The target is a bacterial VOC domain-containing protein.

Target sequence: MGHPIPAGYHAITPHLVIKGAAEAIEFYKRAFGAEEVCRMPFPAEDGGVKIGHAELQIGDSRLFLADEFPSYGSVGPEGSSPVTIHLYVTDADATFDRAVEAGATVKMPLEDAFWGDRYGKLVDPFGHHWSIAEHLEDLTPE

Starting binder sequence: QFFYFENYEEMREEALKLLDELEKKYKDKIILEILKELREIVEKGPTEVALGYLYFFLVFLSQ

All structures and binding changes here are computational predictions, not measurements.

The first round changes the binder's tyrosine 4 to glycine and phenylalanine 60 to leucine, for a predicted gain. Position 4, in a loop, has no lasting target contact either way. On helix 3, Leu60 still rests against the target's Phe42 but gives up Tyr72, so a smaller nonpolar side chain seems sufficient. The contacts do not explain the gain. This design becomes the reference, the best so far and the base for further mutations.

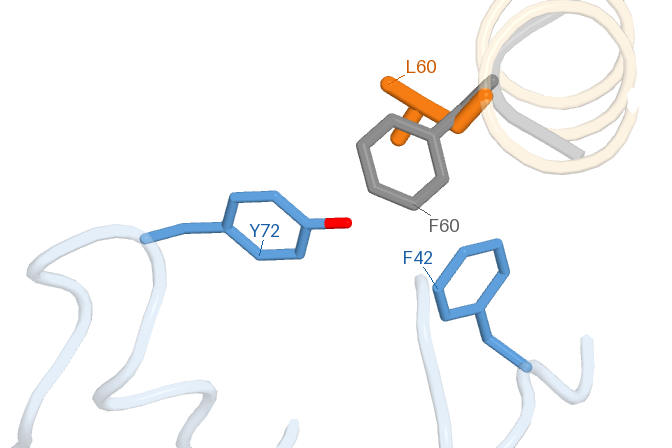
Phenylalanine 60 to leucine, with the old side chain gray, the new one orange and the target's Phe42 and Tyr72 blue. The close-ups each come from a single predicted structure, whose polar contacts are dashed; some don't hold up in repeat predictions, and the text doesn't count them.

Next, alanine 50 to valine and leucine 60 to isoleucine are computed to be about neutral. Val50, on helix 3, settles against the target's Cys38 and Met40, which alanine only grazes, and Ile60 keeps the Phe42 contact. The binder's Thr47 also forms a hydrogen bond to the target's Tyr9. These additions bring no clear benefit, and the reference stays.

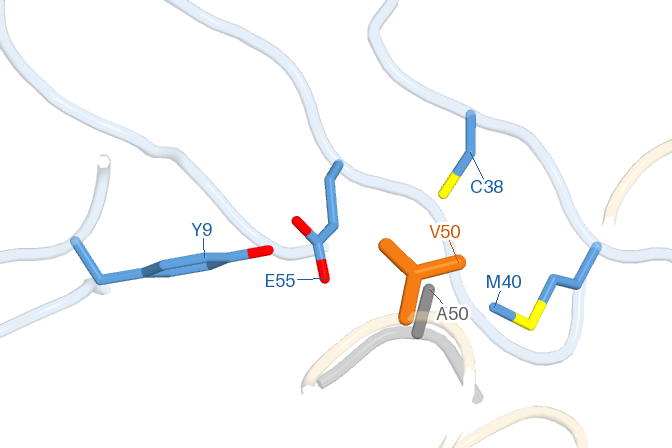
Alanine 50 to valine, with the target's Tyr9, Cys38, Met40 and Glu55.

Leucine 38 to arginine, valine 49 to isoleucine and tyrosine 53 to phenylalanine give a large predicted loss, with no reliable binding pose. In the reference, the binder's Leu38 lies against the target's Pro41, Val49 against Tyr9 and Phe64, and Tyr53 hydrogen-bonds to His15. Phenylalanine lacks the hydroxyl for that bond, though either of the other mutations could be responsible.

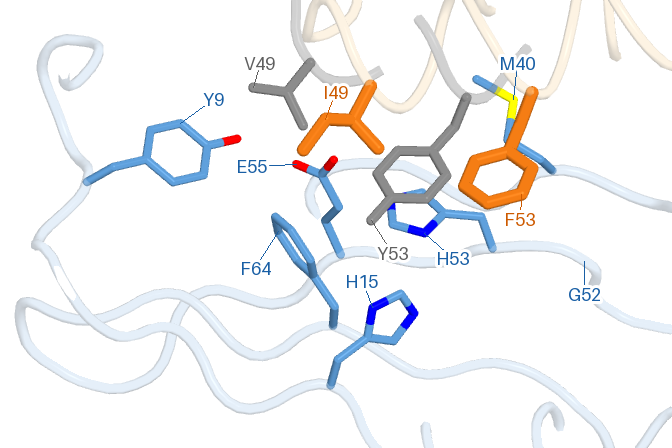
Tyrosine 53 to phenylalanine and valine 49 to isoleucine, with target residues including Tyr9, His15 and Phe64.

The combination of glutamate 37 to arginine, isoleucine 41 to proline and leucine 54 to alanine is computed to be unfavorable. Arg37 still meets the target's Pro41, and the binder's Pro41 and Ala54 still meet Met40. The binder's Pro46 picks up the target's Val37 and Cys38, while Tyr53 leaves Phe64. Proline may strain helix 2, and alanine offers Met40 less nonpolar surface.

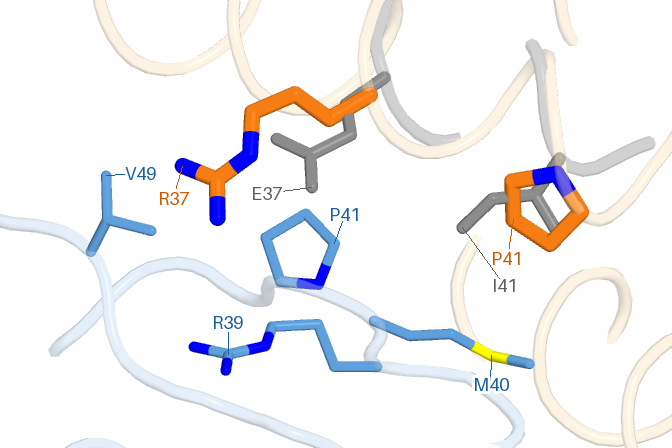
Glutamate 37 to arginine and isoleucine 41 to proline, with the target's Arg39, Met40, Pro41 and Val49.

A round of threonine 47 to asparagine, alanine 50 to glutamine and leucine 54 to isoleucine brings a predicted gain. Asn47, in the loop before helix 3, turns a glancing contact with the target's Tyr9 into a hydrogen bond. Gln50 lies along the target's Cys38 and Met40 and hydrogen-bonds to Glu55, which suggests that its carbon chain and amide tip both suit this mixed surface. Ile54 stays on Met40, though Tyr53 loses Phe64. All three mutations enter the reference.

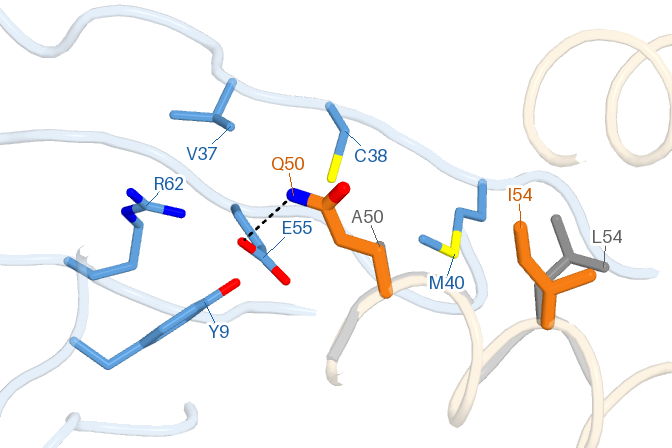
Alanine 50 to glutamine and leucine 54 to isoleucine, with target residues including Cys38, Met40 and Glu55.

Changing isoleucine 41 to valine, valine 49 to alanine and tyrosine 53 to aspartate is computed to be strongly unfavorable, and the binder cannot be placed with confidence. All three side chains shrink. The reference's Val49 covers the target's Pro6, Tyr9 and Phe64, and its Tyr53 covers His15, Met40 and His53. Trading that ring for a short, charged group is plausibly costly.

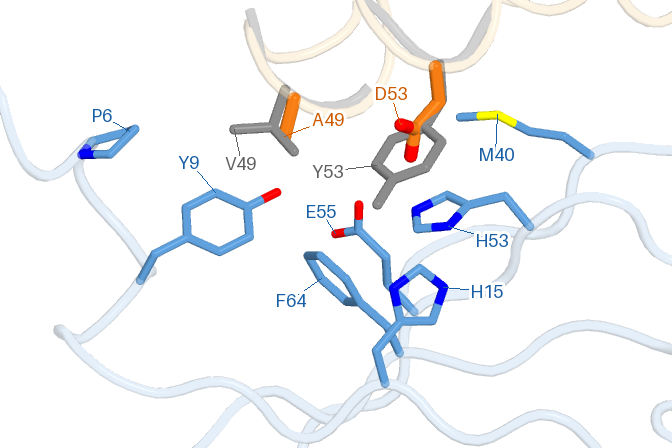
Tyrosine 53 to aspartate and valine 49 to alanine, laid onto the reference's pose, with target residues including Tyr9, His15 and Phe64.

A large predicted loss follows isoleucine 34 to asparagine, leucine 38 to glutamine and phenylalanine 57 to histidine. No dependable pose emerges. In the reference, Ile34 on helix 2 touches the target's Pro41, Phe42, Pro43 and Val49, Leu38 touches Met40 and Pro41, and Phe57 on helix 3 touches Met40, Phe42, Gly52 and His53. Polar replacements probably pay to shed water against this largely hydrophobic stretch.

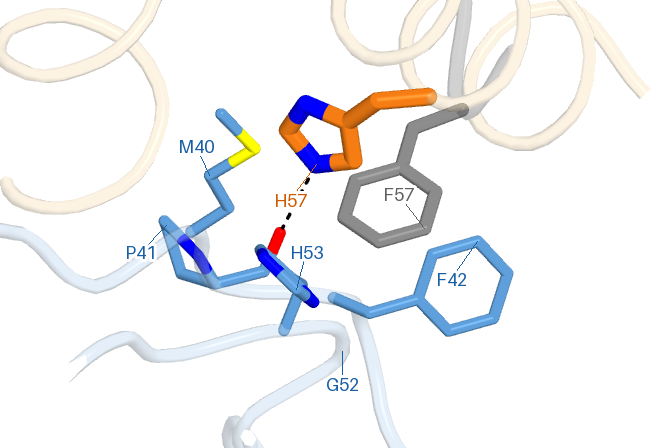
Phenylalanine 57 to histidine, with the target's Met40, Pro41, Phe42, Gly52 and His53.

Leucine 38 to phenylalanine, glutamate 48 to lysine and phenylalanine 57 to tyrosine are together computed to be very unfavorable. Phe38 keeps leucine's partners, and Lys48 loses a faint contact with the target's Pro6. Tyr57 hydrogen-bonds to the backbone of the target's Gly52 but leaves Met40. Its hydroxyl may displace the ring, although these modest shifts hardly explain the size of the loss.

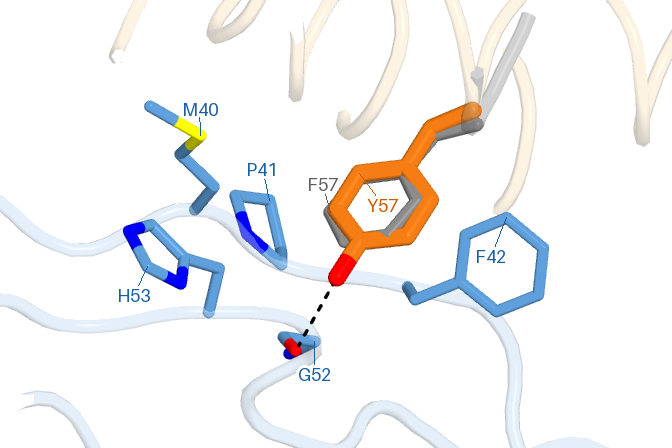
Phenylalanine 57 to tyrosine, with target residues including Met40, Phe42 and Gly52.

With asparagine 47 to methionine, valine 49 to isoleucine and glutamine 50 to arginine, the predicted loss is large. Met47 leans on the target's Pro6 and Tyr9 without asparagine's hydrogen bond. The bulkier Ile49 loses both of those residues and only brushes Glu55 and Phe64. Arg50 forms a salt bridge with the target's Glu55 but comes close to Arg62, where repulsion may offset the attraction.

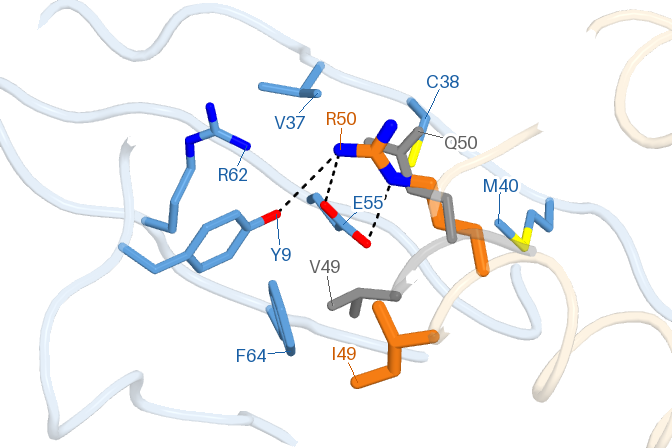
Glutamine 50 to arginine and valine 49 to isoleucine, with target residues including Tyr9, Glu55, Arg62 and Phe64.

Glutamate 37 to tyrosine, tyrosine 53 to aspartate and leucine 61 to asparagine produce a steep predicted loss and leave the pose uncertain. The reference's Glu37 sits against the target's Pro41, and its Leu61 against Phe42 and Pro43, a poor setting for an amide. Asp53 has now accompanied an unresolved pose with different partner mutations, which suggests that the ring matters.

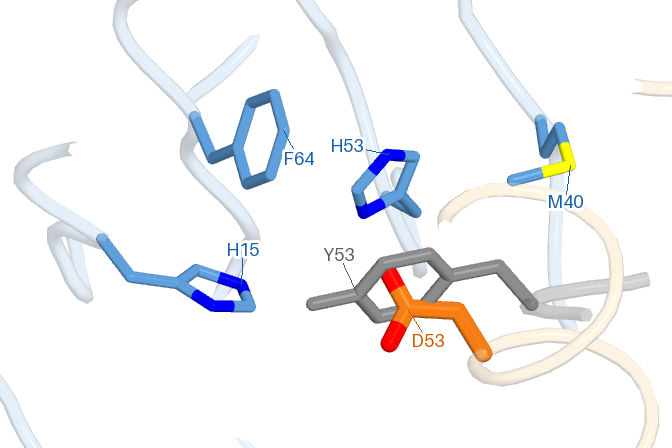
Tyrosine 53 to aspartate, with the target's His15, Met40, His53 and Phe64.

Combining phenylalanine 2 to isoleucine, leucine 38 to tyrosine and glycine 52 to glutamate is computed to be favorable. The binder's Ile2 and Glu52 just reach the target's Met1. Tyr38 gives up Met40 but stays against the target's Pro41 and hydrogen-bonds to its backbone, which neither leucine nor phenylalanine can do with its side chain. That bond is a plausible contributor, and glutamate may also steady helix 3 better than glycine. The reference takes all three.

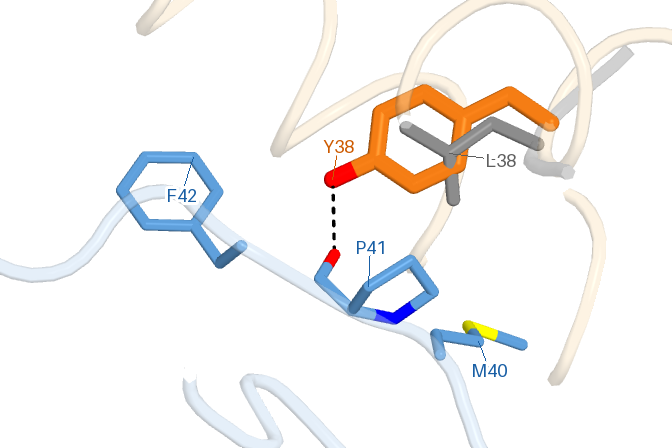
Leucine 38 to tyrosine, with the target's Met40, Pro41 and Phe42.

Isoleucine 30 to alanine, glutamate 37 to serine and phenylalanine 57 to isoleucine amount to a large predicted loss, without a trustworthy pose. The smaller residues on helix 2 may weaken its contacts with the target's Gly48 and Pro41. Isoleucine is nonpolar, but it branches close to the backbone and may fit poorly in Phe57's place.

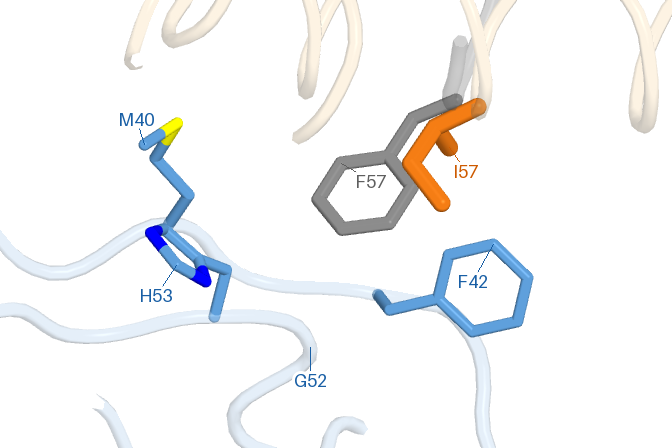
Phenylalanine 57 to isoleucine, with the target's Met40, Phe42, Gly52 and His53.

Little predicted change comes from isoleucine 2 to threonine, asparagine 47 to aspartate and phenylalanine 57 to leucine. Thr2 loses the target's Met1, and Asp47 loses the Tyr9 bond while approaching the like-charged Glu55. Leu57 drops the target's Gly52 and His53 but holds Met40 and Phe42, and the binder's Val49 and Tyr53 gain Phe64. A ring at 57 thus appears dispensable in this combination. The reference is unchanged.

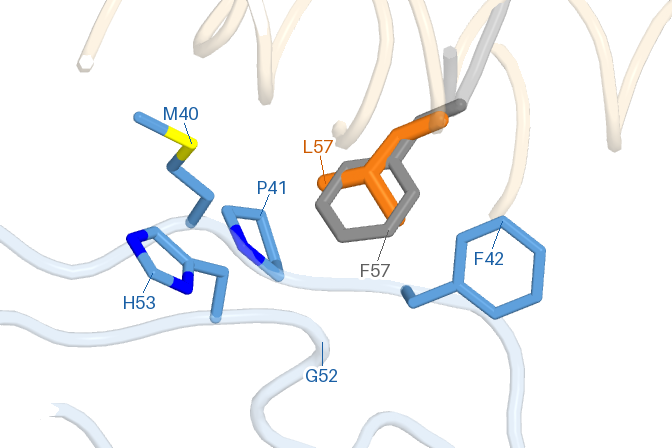
Phenylalanine 57 to leucine, with target residues including Met40 and Phe42.

Reverting glycine 4 to tyrosine and tyrosine 38 to leucine, along with leucine 60 to arginine, is computed to be highly unfavorable. Tyr4 again has no stable target contact. Leu38 touches the target's Pro41 without the backbone hydrogen bond, and Arg60 brings a charge up against Phe42 and Tyr72. Either could contribute to the loss.

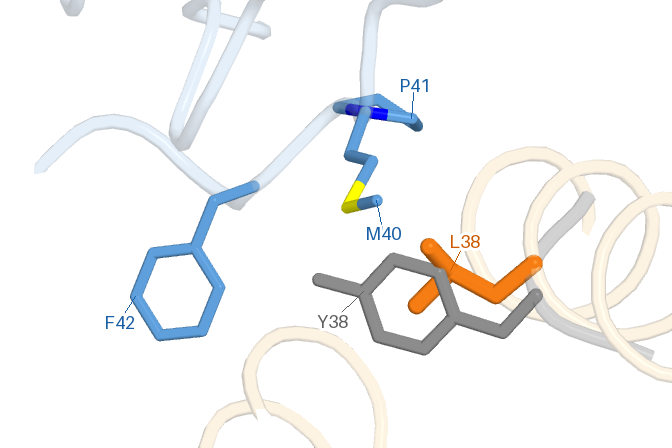
Tyrosine 38 to leucine, with the target's Met40, Pro41 and Phe42.

For isoleucine 34 to valine, glutamate 48 to glutamine and phenylalanine 57 to asparagine, the result is a heavy predicted loss. Val34 keeps all of isoleucine's partners, while Gln48 lets go of the target's Met1. Asn57 retains only Phe42, and the binder's Tyr53 also loses Met40. Uncovering that methionine is a plausible cost.

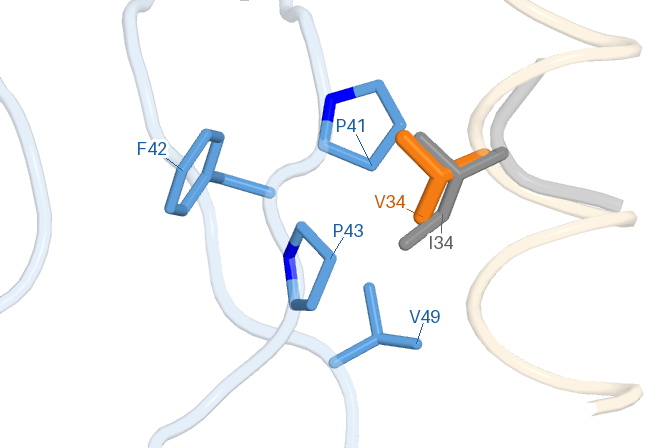
Isoleucine 34 to valine, with the target's Pro41, Phe42, Pro43 and Val49.

Glutamate 48 to methionine, phenylalanine 57 to tryptophan and leucine 60 to glutamine are computed to be unfavorable. Met48 loses the target's Met1. Trp57 reaches the target's Phe69 and Tyr72 and hydrogen-bonds to the Gly52 backbone, but leaves Met40 and His53. Gln60 stays on Phe42 and hydrogen-bonds to Tyr72. Elsewhere, the binder's Tyr38 gains Met40, Val49 gains Phe64, and Gln50 bonds to Glu55. The added contacts evidently do not compensate, and the reference stands.

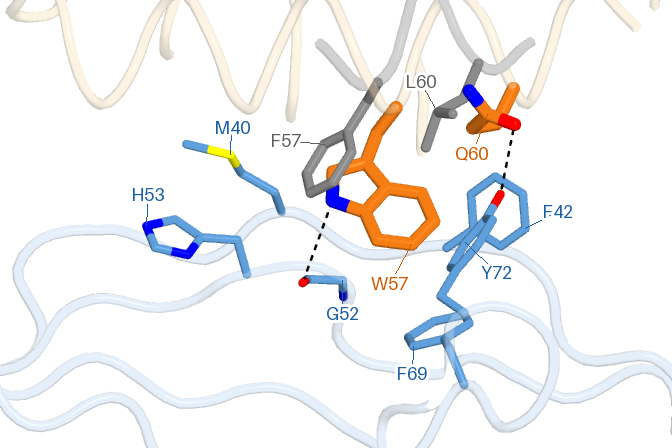
Phenylalanine 57 to tryptophan and leucine 60 to glutamine, with target residues including Phe42, Gly52, Phe69 and Tyr72.

The best design is the reference from round 11, with a confidently modelled interface and a large predicted gain over the start. It carries Ile2, Gly4, Tyr38, Asn47, Gln50, Glu52, Ile54 and Leu60.

Final binder sequence: QIFGFENYEEMREEALKLLDELEKKYKDKIILEILKEYREIVEKGPNEVQLEYIYFFLVLLSQ

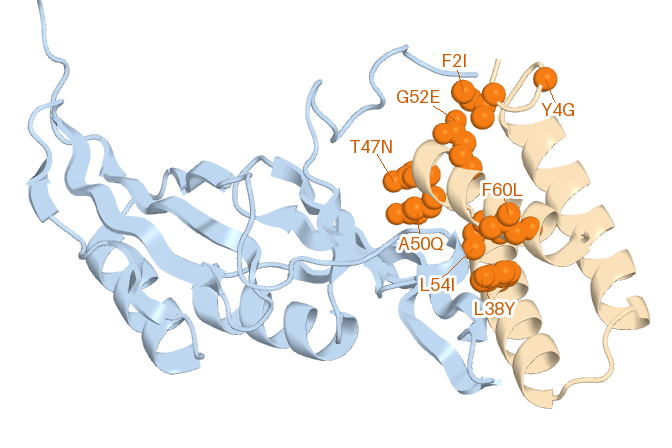
The final complex, with the target pale blue, the binder pale orange and side chains that differ from the start as orange spheres.

The predictions favor nonpolar cover for the target's strand from Met40 to Pro43, supplied by the binder's Ile34, Ile54, Phe57, Leu60 and Leu61. At 57, phenylalanine and leucine both reach Met40 and Phe42, while every other replacement appears in a losing design. At 60, leucine or isoleucine seems sufficient. The binder's Tyr53 is favored against Met40 and His53, and its Val49 against Pro6 and Tyr9.

Polar groups are favored in particular places on the binder: Tyr38 bonding to the target's Pro41 backbone, Asn47 bonding to Tyr9, and neutral Gln50 along Cys38 and Met40, though its bond to Glu55 is absent from the final model. The results argue against polar residues at binder positions 34, 57, 60 and 61, aspartate at 53, resizing Val49, proline within helix 2, and positive charge near the target's Arg62. Since every round combines mutations, each of these preferences remains an inference.